# Designing a minibinder against TsaE

The target is TsaE, a tRNA threonylcarbamoyladenosine biosynthesis protein from an Acidobacteriota bacterium. The site is an exposed β-strand with neighbouring loops and helices, and the binder is a 73-residue miniprotein.

Target sequence: MRDHGKAGPVVREYVSRSPEDTLRIGAGIARNLELPGVVLLRGGLGMGKTTLTRGIARELGVRDPDEVSSPSYTLVHIYEGRCSVYHVDLYRLEGARDIYSIGIGDFIGCDGVTVVEWSERLSGGFPGAVEVDIEDRGGDARLLRVRVPRSGKRRRRGRRGADEIG

Starting binder sequence: SIKMVIEVPEFKKMTKKEFEKLMKEYAEKGAKVILIAKDGKRVEIPAKELLKDFREGKRVEKDGVSIPIILKQ

The two are predicted to dock like this:
Amino acid sequence: MRDHGKAGPVVREYVSRSPEDTLRIGAGIARNLELPGVVLLRGGLGMGKTTLTRGIARELGVRDPDEVSSPSYTLVHIYEGRCSVYHVDLYRLEGARDIYSIGIGDFIGCDGVTVVEWSERLSGGFPGAVEVDIEDRGGDARLLRVRVPRSGKRRRRGRRGADEIG
Amino acid sequence: SIKMVIEVPEFKKMTKKEFEKLMKEYAEKGAKVILIAKDGKRVEIPAKELLKDFREGKRVEKDGVSIPIILKQ
């Protein structure tokens, strides 16, 4: 269950079979984020990245989560919940760039959560980010691999609520 | 409230129809747009005002910054 050394990030896998599953997984990610938080999403068109973002935003208290939409020609949408949610979509970004070099670094990571769609387009990493890969599993099924960096804190856990599950 | 951030050069990727549709949607939501000019200067303007400036053929003028709205053909 947990990582005790110099090992890499904690990795969890989830299977989603519906948009509702994806929303719930997003909510789970949000509940376990340290603030300020960054979530980097990778996955092809139609794999559910925006649905996952909606789940994150809803858990963070964004009042109208159906207004969460991919920021097409705009680079960033900013929603307000109990913290700011910065929704970044790099789909139209030409060439690889790091997120700070595109002129919006002042908005990212301040006192909220930044969710980056198409993050594979960044030229560098973002240390401390939660990384999510979404893979097609046929039909409506998607595999979500969530990589939480080792930062000294764990996902929310009962003392051994995780142990109760076994 | 909702804010959108767009780099000014990205406007040249939009047709007039696309720009108007997007700005109408933002204006209906009461959104503000943060424009980032090529030189890094920033202007925050309600989407409703941005759309009005565009329709009147005006540059966006605010806080000593002047930004043209240049669209795709």

Nothing here is measured: all structures and effects on binding are model predictions.

In the starting complex, the binder's first strand pairs with target strand L75–E80 through backbone hydrogen bonds from K3 and V5. Binder V5 and I34 rest against target F107, while binder E18 and Y26, on the second helix, hydrogen-bond to target Y73 and to T74 and H77, respectively. Each variant is compared with the parent sequence, the best design up to that point. Edits always refer to binder residues.

## The paired strand and flanking helices

Following K13R+Y26F+I34L, the binder is predicted to bind the target more weakly. Phenylalanine lacks the hydroxyl that binder Y26 offers to target T74 and H77, which may contribute. However, the variant has no reliable pose, and the three edits cannot be separated.

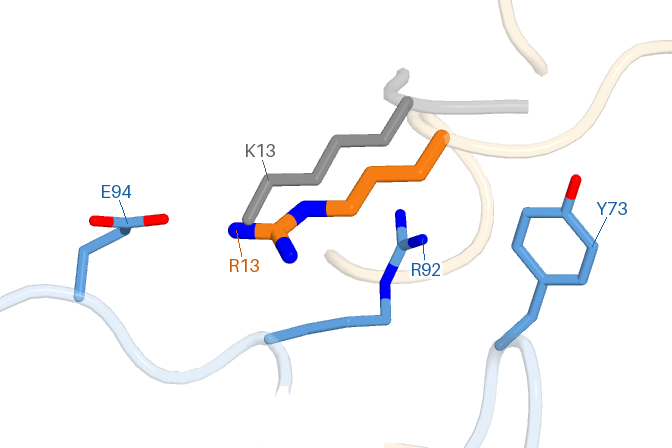
K13R near target Y73, R92 and E94, with the old side chain gray, the new one orange and target residues blue. Throughout, dashed lines are the polar contacts of just the one model drawn; the description keeps to bonds found in a majority of the models.

In this model, I2F+I6L+Y26H appears to leave the binder no better or worse at binding. Binder I6 and Y26 both lie against target T74 in the parent sequence. Histidine could preserve some hydrogen bonding there, but the variant's placement is too uncertain to tell.

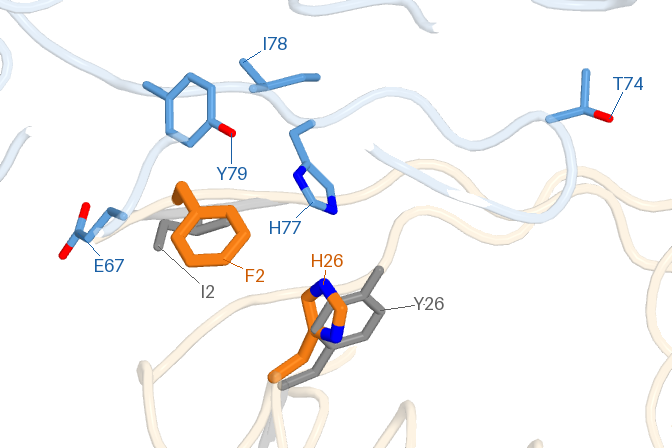
I2F and Y26H beside target E67, T74, H77, I78 and Y79.

When I2L+E7L is made, predicted binding goes up. Binder I2 and E7 only graze the target, whereas L2 rests on target Y79 and L7 on target L75. Added nonpolar contact plausibly outweighs the lost salt bridge between binder K13 and target E94, although neither edit is tested alone. This variant becomes the parent sequence.

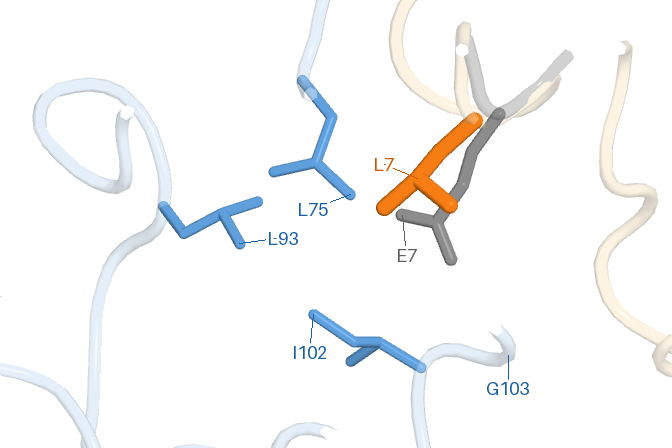
E7L among target L75, L93, I102 and G103.

With K3V+E10W in place, the modelled binder plausibly binds about the same. Binder V3 keeps the hydrogen bond to target I78, as expected for a backbone interaction. Tryptophan replaces a loosely engaged glutamate and lies across target Y73, T74, L75, R92 and L93. The contacts do not explain why this broader coverage brings no gain.

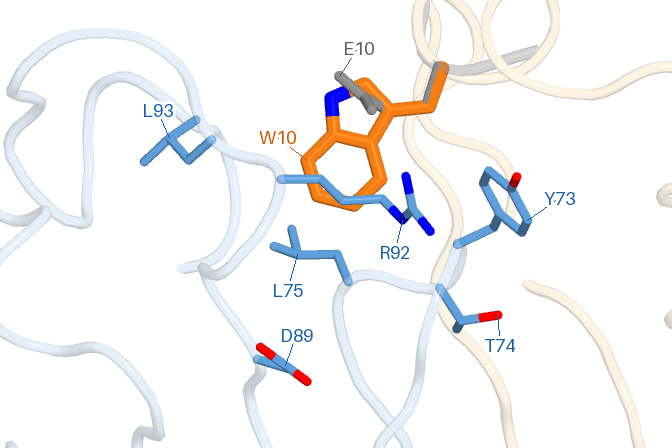
E10W with target Y73, T74, L75, D89, R92 and L93.

Following L2R+L7A+I34M, the binder is expected to bind more weakly. Binder R2 loses the contact with target Y79, A7 no longer reaches target L75, and M34 leaves target F107. Each edit removes a nonpolar contact, so any of them could contribute.

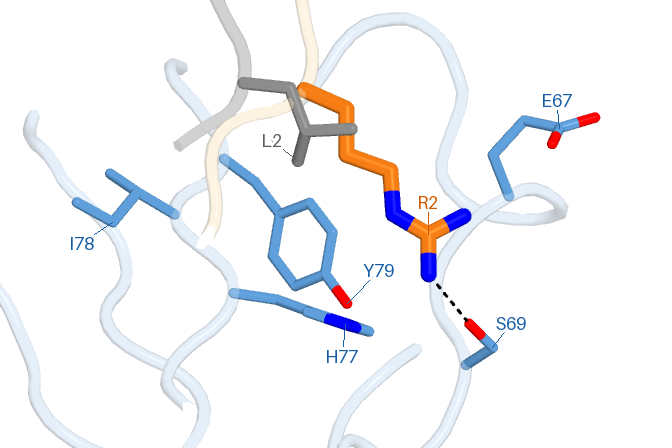
L2R near target E67, S69, H77, I78 and Y79.

In this model, L2V+K13I+E18R appears to leave binding unchanged. Binder I13 and R18 both lean on target Y73, but these positions lose their hydrogen bonds to target R92 and Y73. The binder also shifts, with V2 touching target H77 as well as Y79 and M4 pairing with target I78. Gains and losses may cancel.

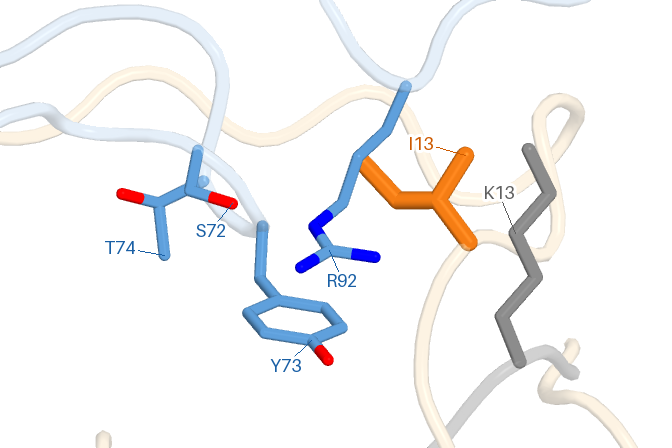
K13I beside target S72, Y73, T74 and R92.

## The strand centre and the rim of the site

When V5W+K29F is made, predicted binding drops sharply, and no dependable pose emerges. In the parent sequence, binder V5 fits against target V76 and F107, while binder K29 has no lasting contact. Crowding by the much larger tryptophan is therefore the likelier cause.

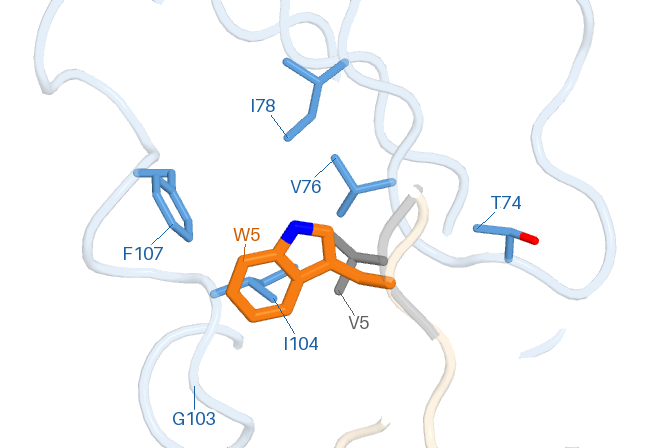
V5W among target T74, V76, I78, G103, I104 and F107.

With E18I+K29R in place, computed binding is about the same. Binder I18 still lies against target Y73 without the glutamate's hydrogen bond, and binder R29 gains a salt bridge to target E67. One polar interaction may replace the other, or both may matter little.

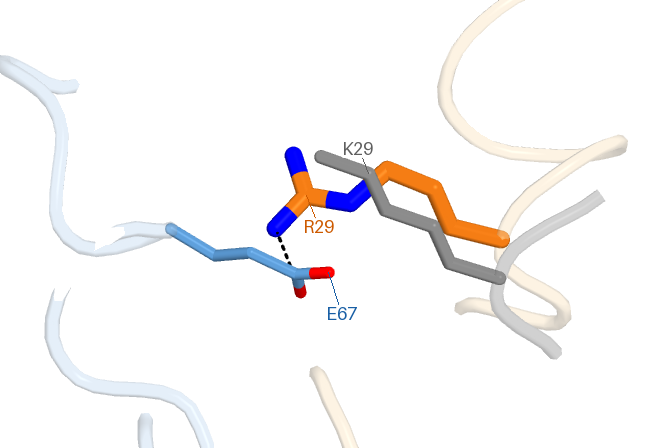
K29R and target E67.

Following S1N+E10W, the binder is predicted to bind about as strongly as before. Binder position 1 stays only loosely associated with the target. W10 again covers target Y73, L75 and R92, while binder I6 loses contact with target T74. Neither variant carrying this tryptophan shows a net benefit.

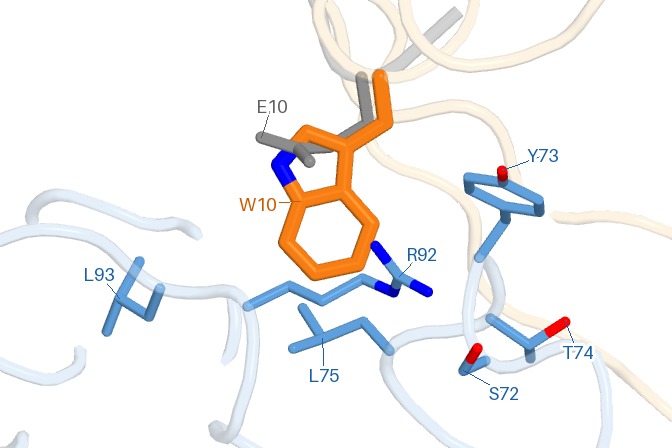
E10W beside target S72, Y73, T74, L75, R92 and L93.

In this model, L22M+I36E appears to make the binder worse at binding. In the parent sequence, binder L22 skims target Y73 and T74, and binder I36 sits against target G103. A carboxylate may be poorly suited to the largely nonpolar surface around G103, although the variant cannot be placed reliably.

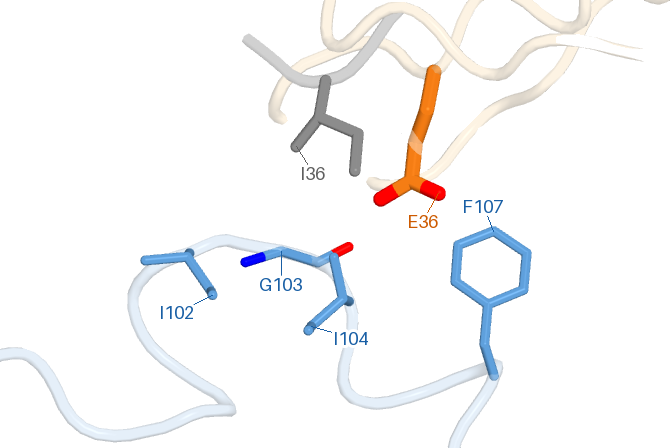
I36E near target I102, G103, I104 and F107.

When M4R+V5P+L7Y is made, modelled binding falls steeply. The replaced residues contact target H77, V76, F107 and L75, and the new arrangement is unresolved. Proline has no backbone NH and fits β-strands poorly, so it could break the pairing, but the other edits may also contribute.

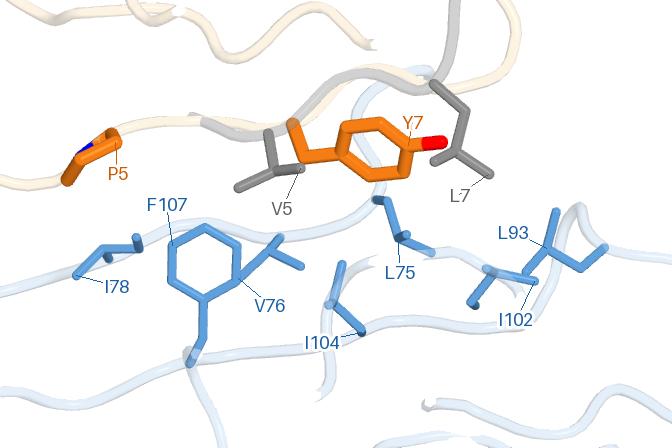
V5P and L7Y, laid onto the parent pose, with target L75, V76, I78, L93 and F107.

With K13R+E18N in place, the binder plausibly binds the same in the model. Binder position 13 trades a hydrogen bond to the target R92 backbone for a salt bridge with target E94. Binder N18 keeps both the packing and the hydrogen bond with target Y73, suggesting that this contact needs no negative charge.

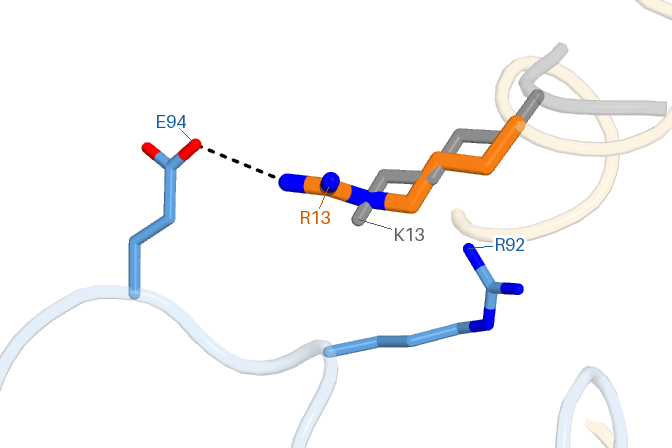
K13R with target R92 and E94.

Following M4L+K29R, predicted binding is about as strong as before. Binder L4 retains methionine's contact with target H77 and adds T74, consistent with a conservative nonpolar exchange. Binder R29 reaches the backbone of target E67, again without a net gain.

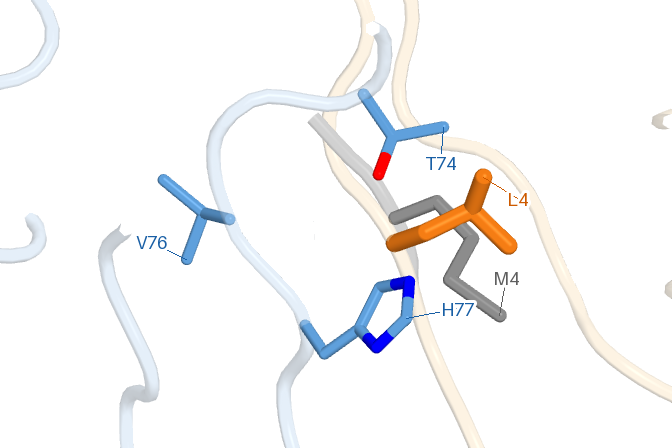
M4L beside target T74, V76 and H77.

In this model, V5P+L71I appears to leave the binder far worse at binding, with no trustworthy pose. Binder L71 makes no persistent target contact, whereas V5 pairs with target L75 and V76. This second result with proline strengthens the inference that it disrupts the strand.

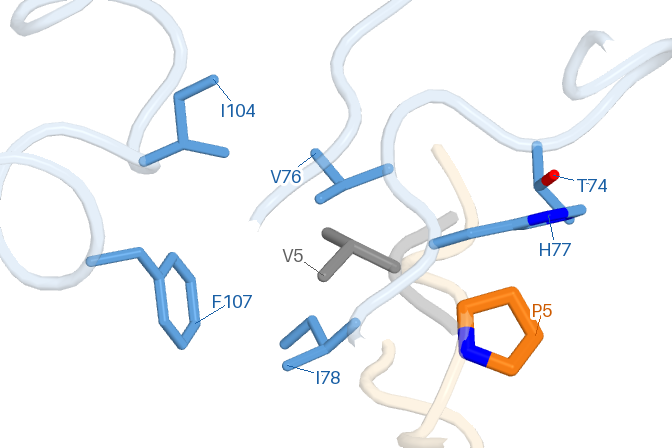
V5P, laid onto the parent pose, with target T74, V76, H77, I78 and F107.

When V5H+E18L is made, expected binding goes down sharply, and the pose is uncertain. Binder position 18, beside target Y73, accepts arginine, isoleucine and asparagine in other variants, which points to V5H. Histidine is larger and more polar than valine and probably fits poorly against target V76 and F107.

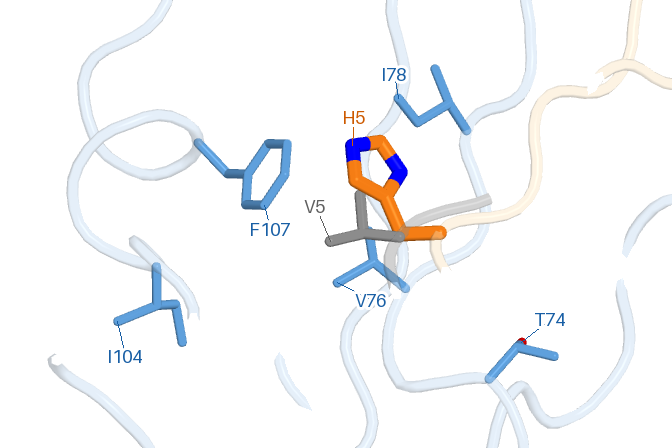
V5H among target T74, V76, I78, I104 and F107.

## The target's Y73 loop and polar edges

With V8G+K13N in place, the binder is predicted to bind far better, and this variant becomes the parent sequence. Binder position 13 gives up its hydrogen bond to target R92 and instead lies against target Y73, with a backbone hydrogen bond. Binder V8 has no stable contact, and G8 only brushes target L75.

The strand pairing also changes: binder S1 gains a backbone hydrogen bond to target E80 and binder M4 gains one to target I78, while binder V5 loses its bond to target V76. Glycine's flexibility may let the strand settle differently. The edits are not separated, however, and a partly similar shift with L2V+K13I+E18R brings no gain.

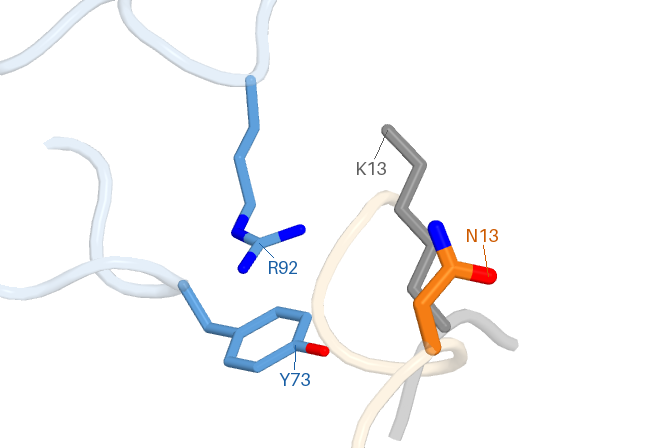
K13N with target Y73 and R92.

Following E25K+R42K+K72P, the modelled binder binds more strongly, and all three edits pass into the parent sequence. Binder K25 comes just within reach of target E67 and S69, K42 loses arginine's hydrogen bond to the target G103 backbone, and position 72 stays out of contact. These contacts do not explain the gain, though reversing a negative charge near target E67 may help.

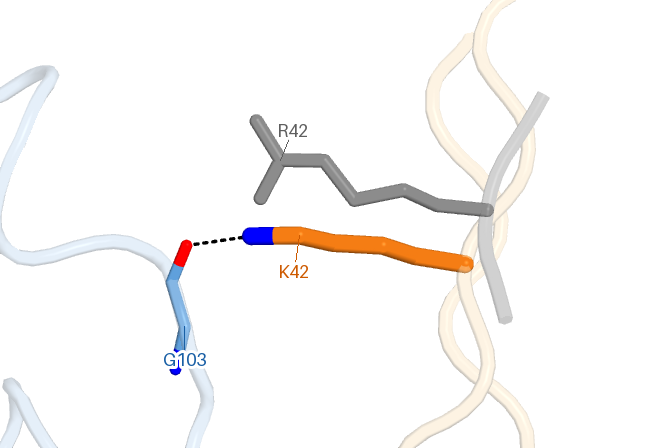
R42K and target G103.

In this model, K25H+K29Y appears to weaken binding. Binder K29 forms a salt bridge with target E67 in the current parent sequence, whereas tyrosine merely rests against it, and binder H25 makes no sustained contact. Removing two positive charges near the glutamate is a plausible cause.

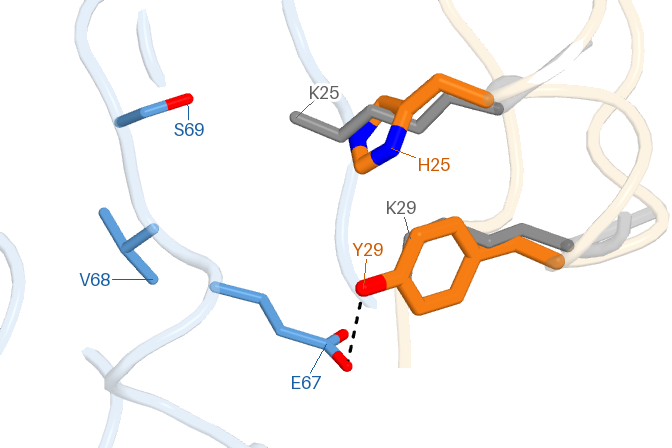
K29Y and K25H near target E67, V68 and S69.

When S1A+L7A+K29R is made, predicted binding falls by a large margin. Binder A1 keeps the backbone pairing with target E80 but loses serine's additional hydrogen bond. Binder A7 still touches target T74 with a smaller side chain, and R29 exchanges the salt bridge to target E67 for packing and a hydrogen bond to its backbone. These modest changes may add up, but none clearly accounts for so large a loss.

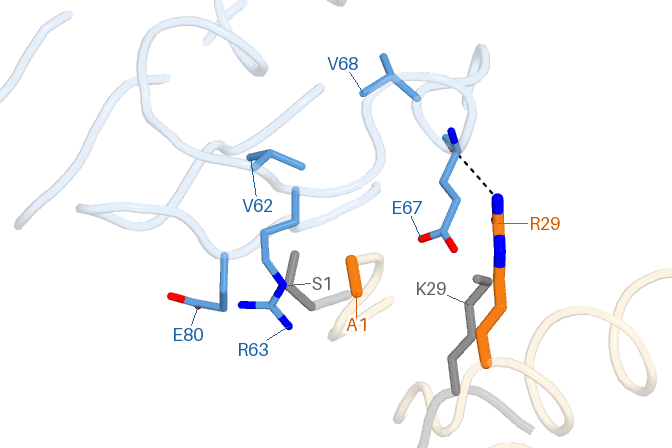
S1A and K29R with target V62, R63, E67, V68 and E80.

## The complete interface

The best design carries I2L+E7L, V8G+K13N and E25K+R42K+K72P. It is predicted to bind far better than the starting design, and its interface is modelled with confidence.

Final binder sequence: SLKMVILGPEFKNMTKKEFEKLMKKYAEKGAKVILIAKDGKKVEIPAKELLKDFREGKRVEKDGVSIPIILPQ

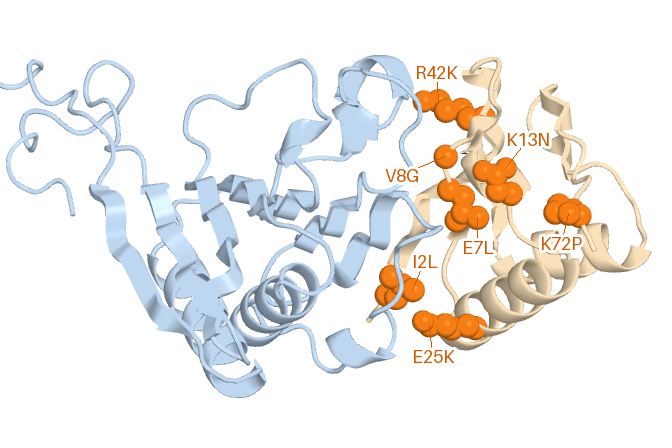
The final complex, with the target pale blue, the binder pale orange and side chains that differ from the start as orange spheres.

The predictions favor a binder that pairs an unbroken strand with target L75–E80, here through the backbones of S1, K3, M4 and I6. They also favor a compact aliphatic side chain against target V76 and F107. Binder V5 supplies it at the start; in the final design I6 takes over, and V5 faces target T74 and H77. Every variant with proline, tryptophan or histidine at position 5 is predicted to bind far worse, although all are tested before this shift.

Around the strand, the predictions favor nonpolar contacts: binder L2 on target H77 and Y79, L7 on T74, I34 on F107 and I36 on I102. Binder Y26 keeps its hydrogen bonds to target T74 and H77. Glycine at binder position 8 is favored together with asparagine at 13, as are lysines facing target E67.

Alanine at binder position 7 and charged residues at 2 or 36 appear only in variants with weaker predicted binding and are best avoided, although none is tested alone. Position 18 tolerates varied side chains, and extra aromatic bulk at position 10 brings no predicted advantage.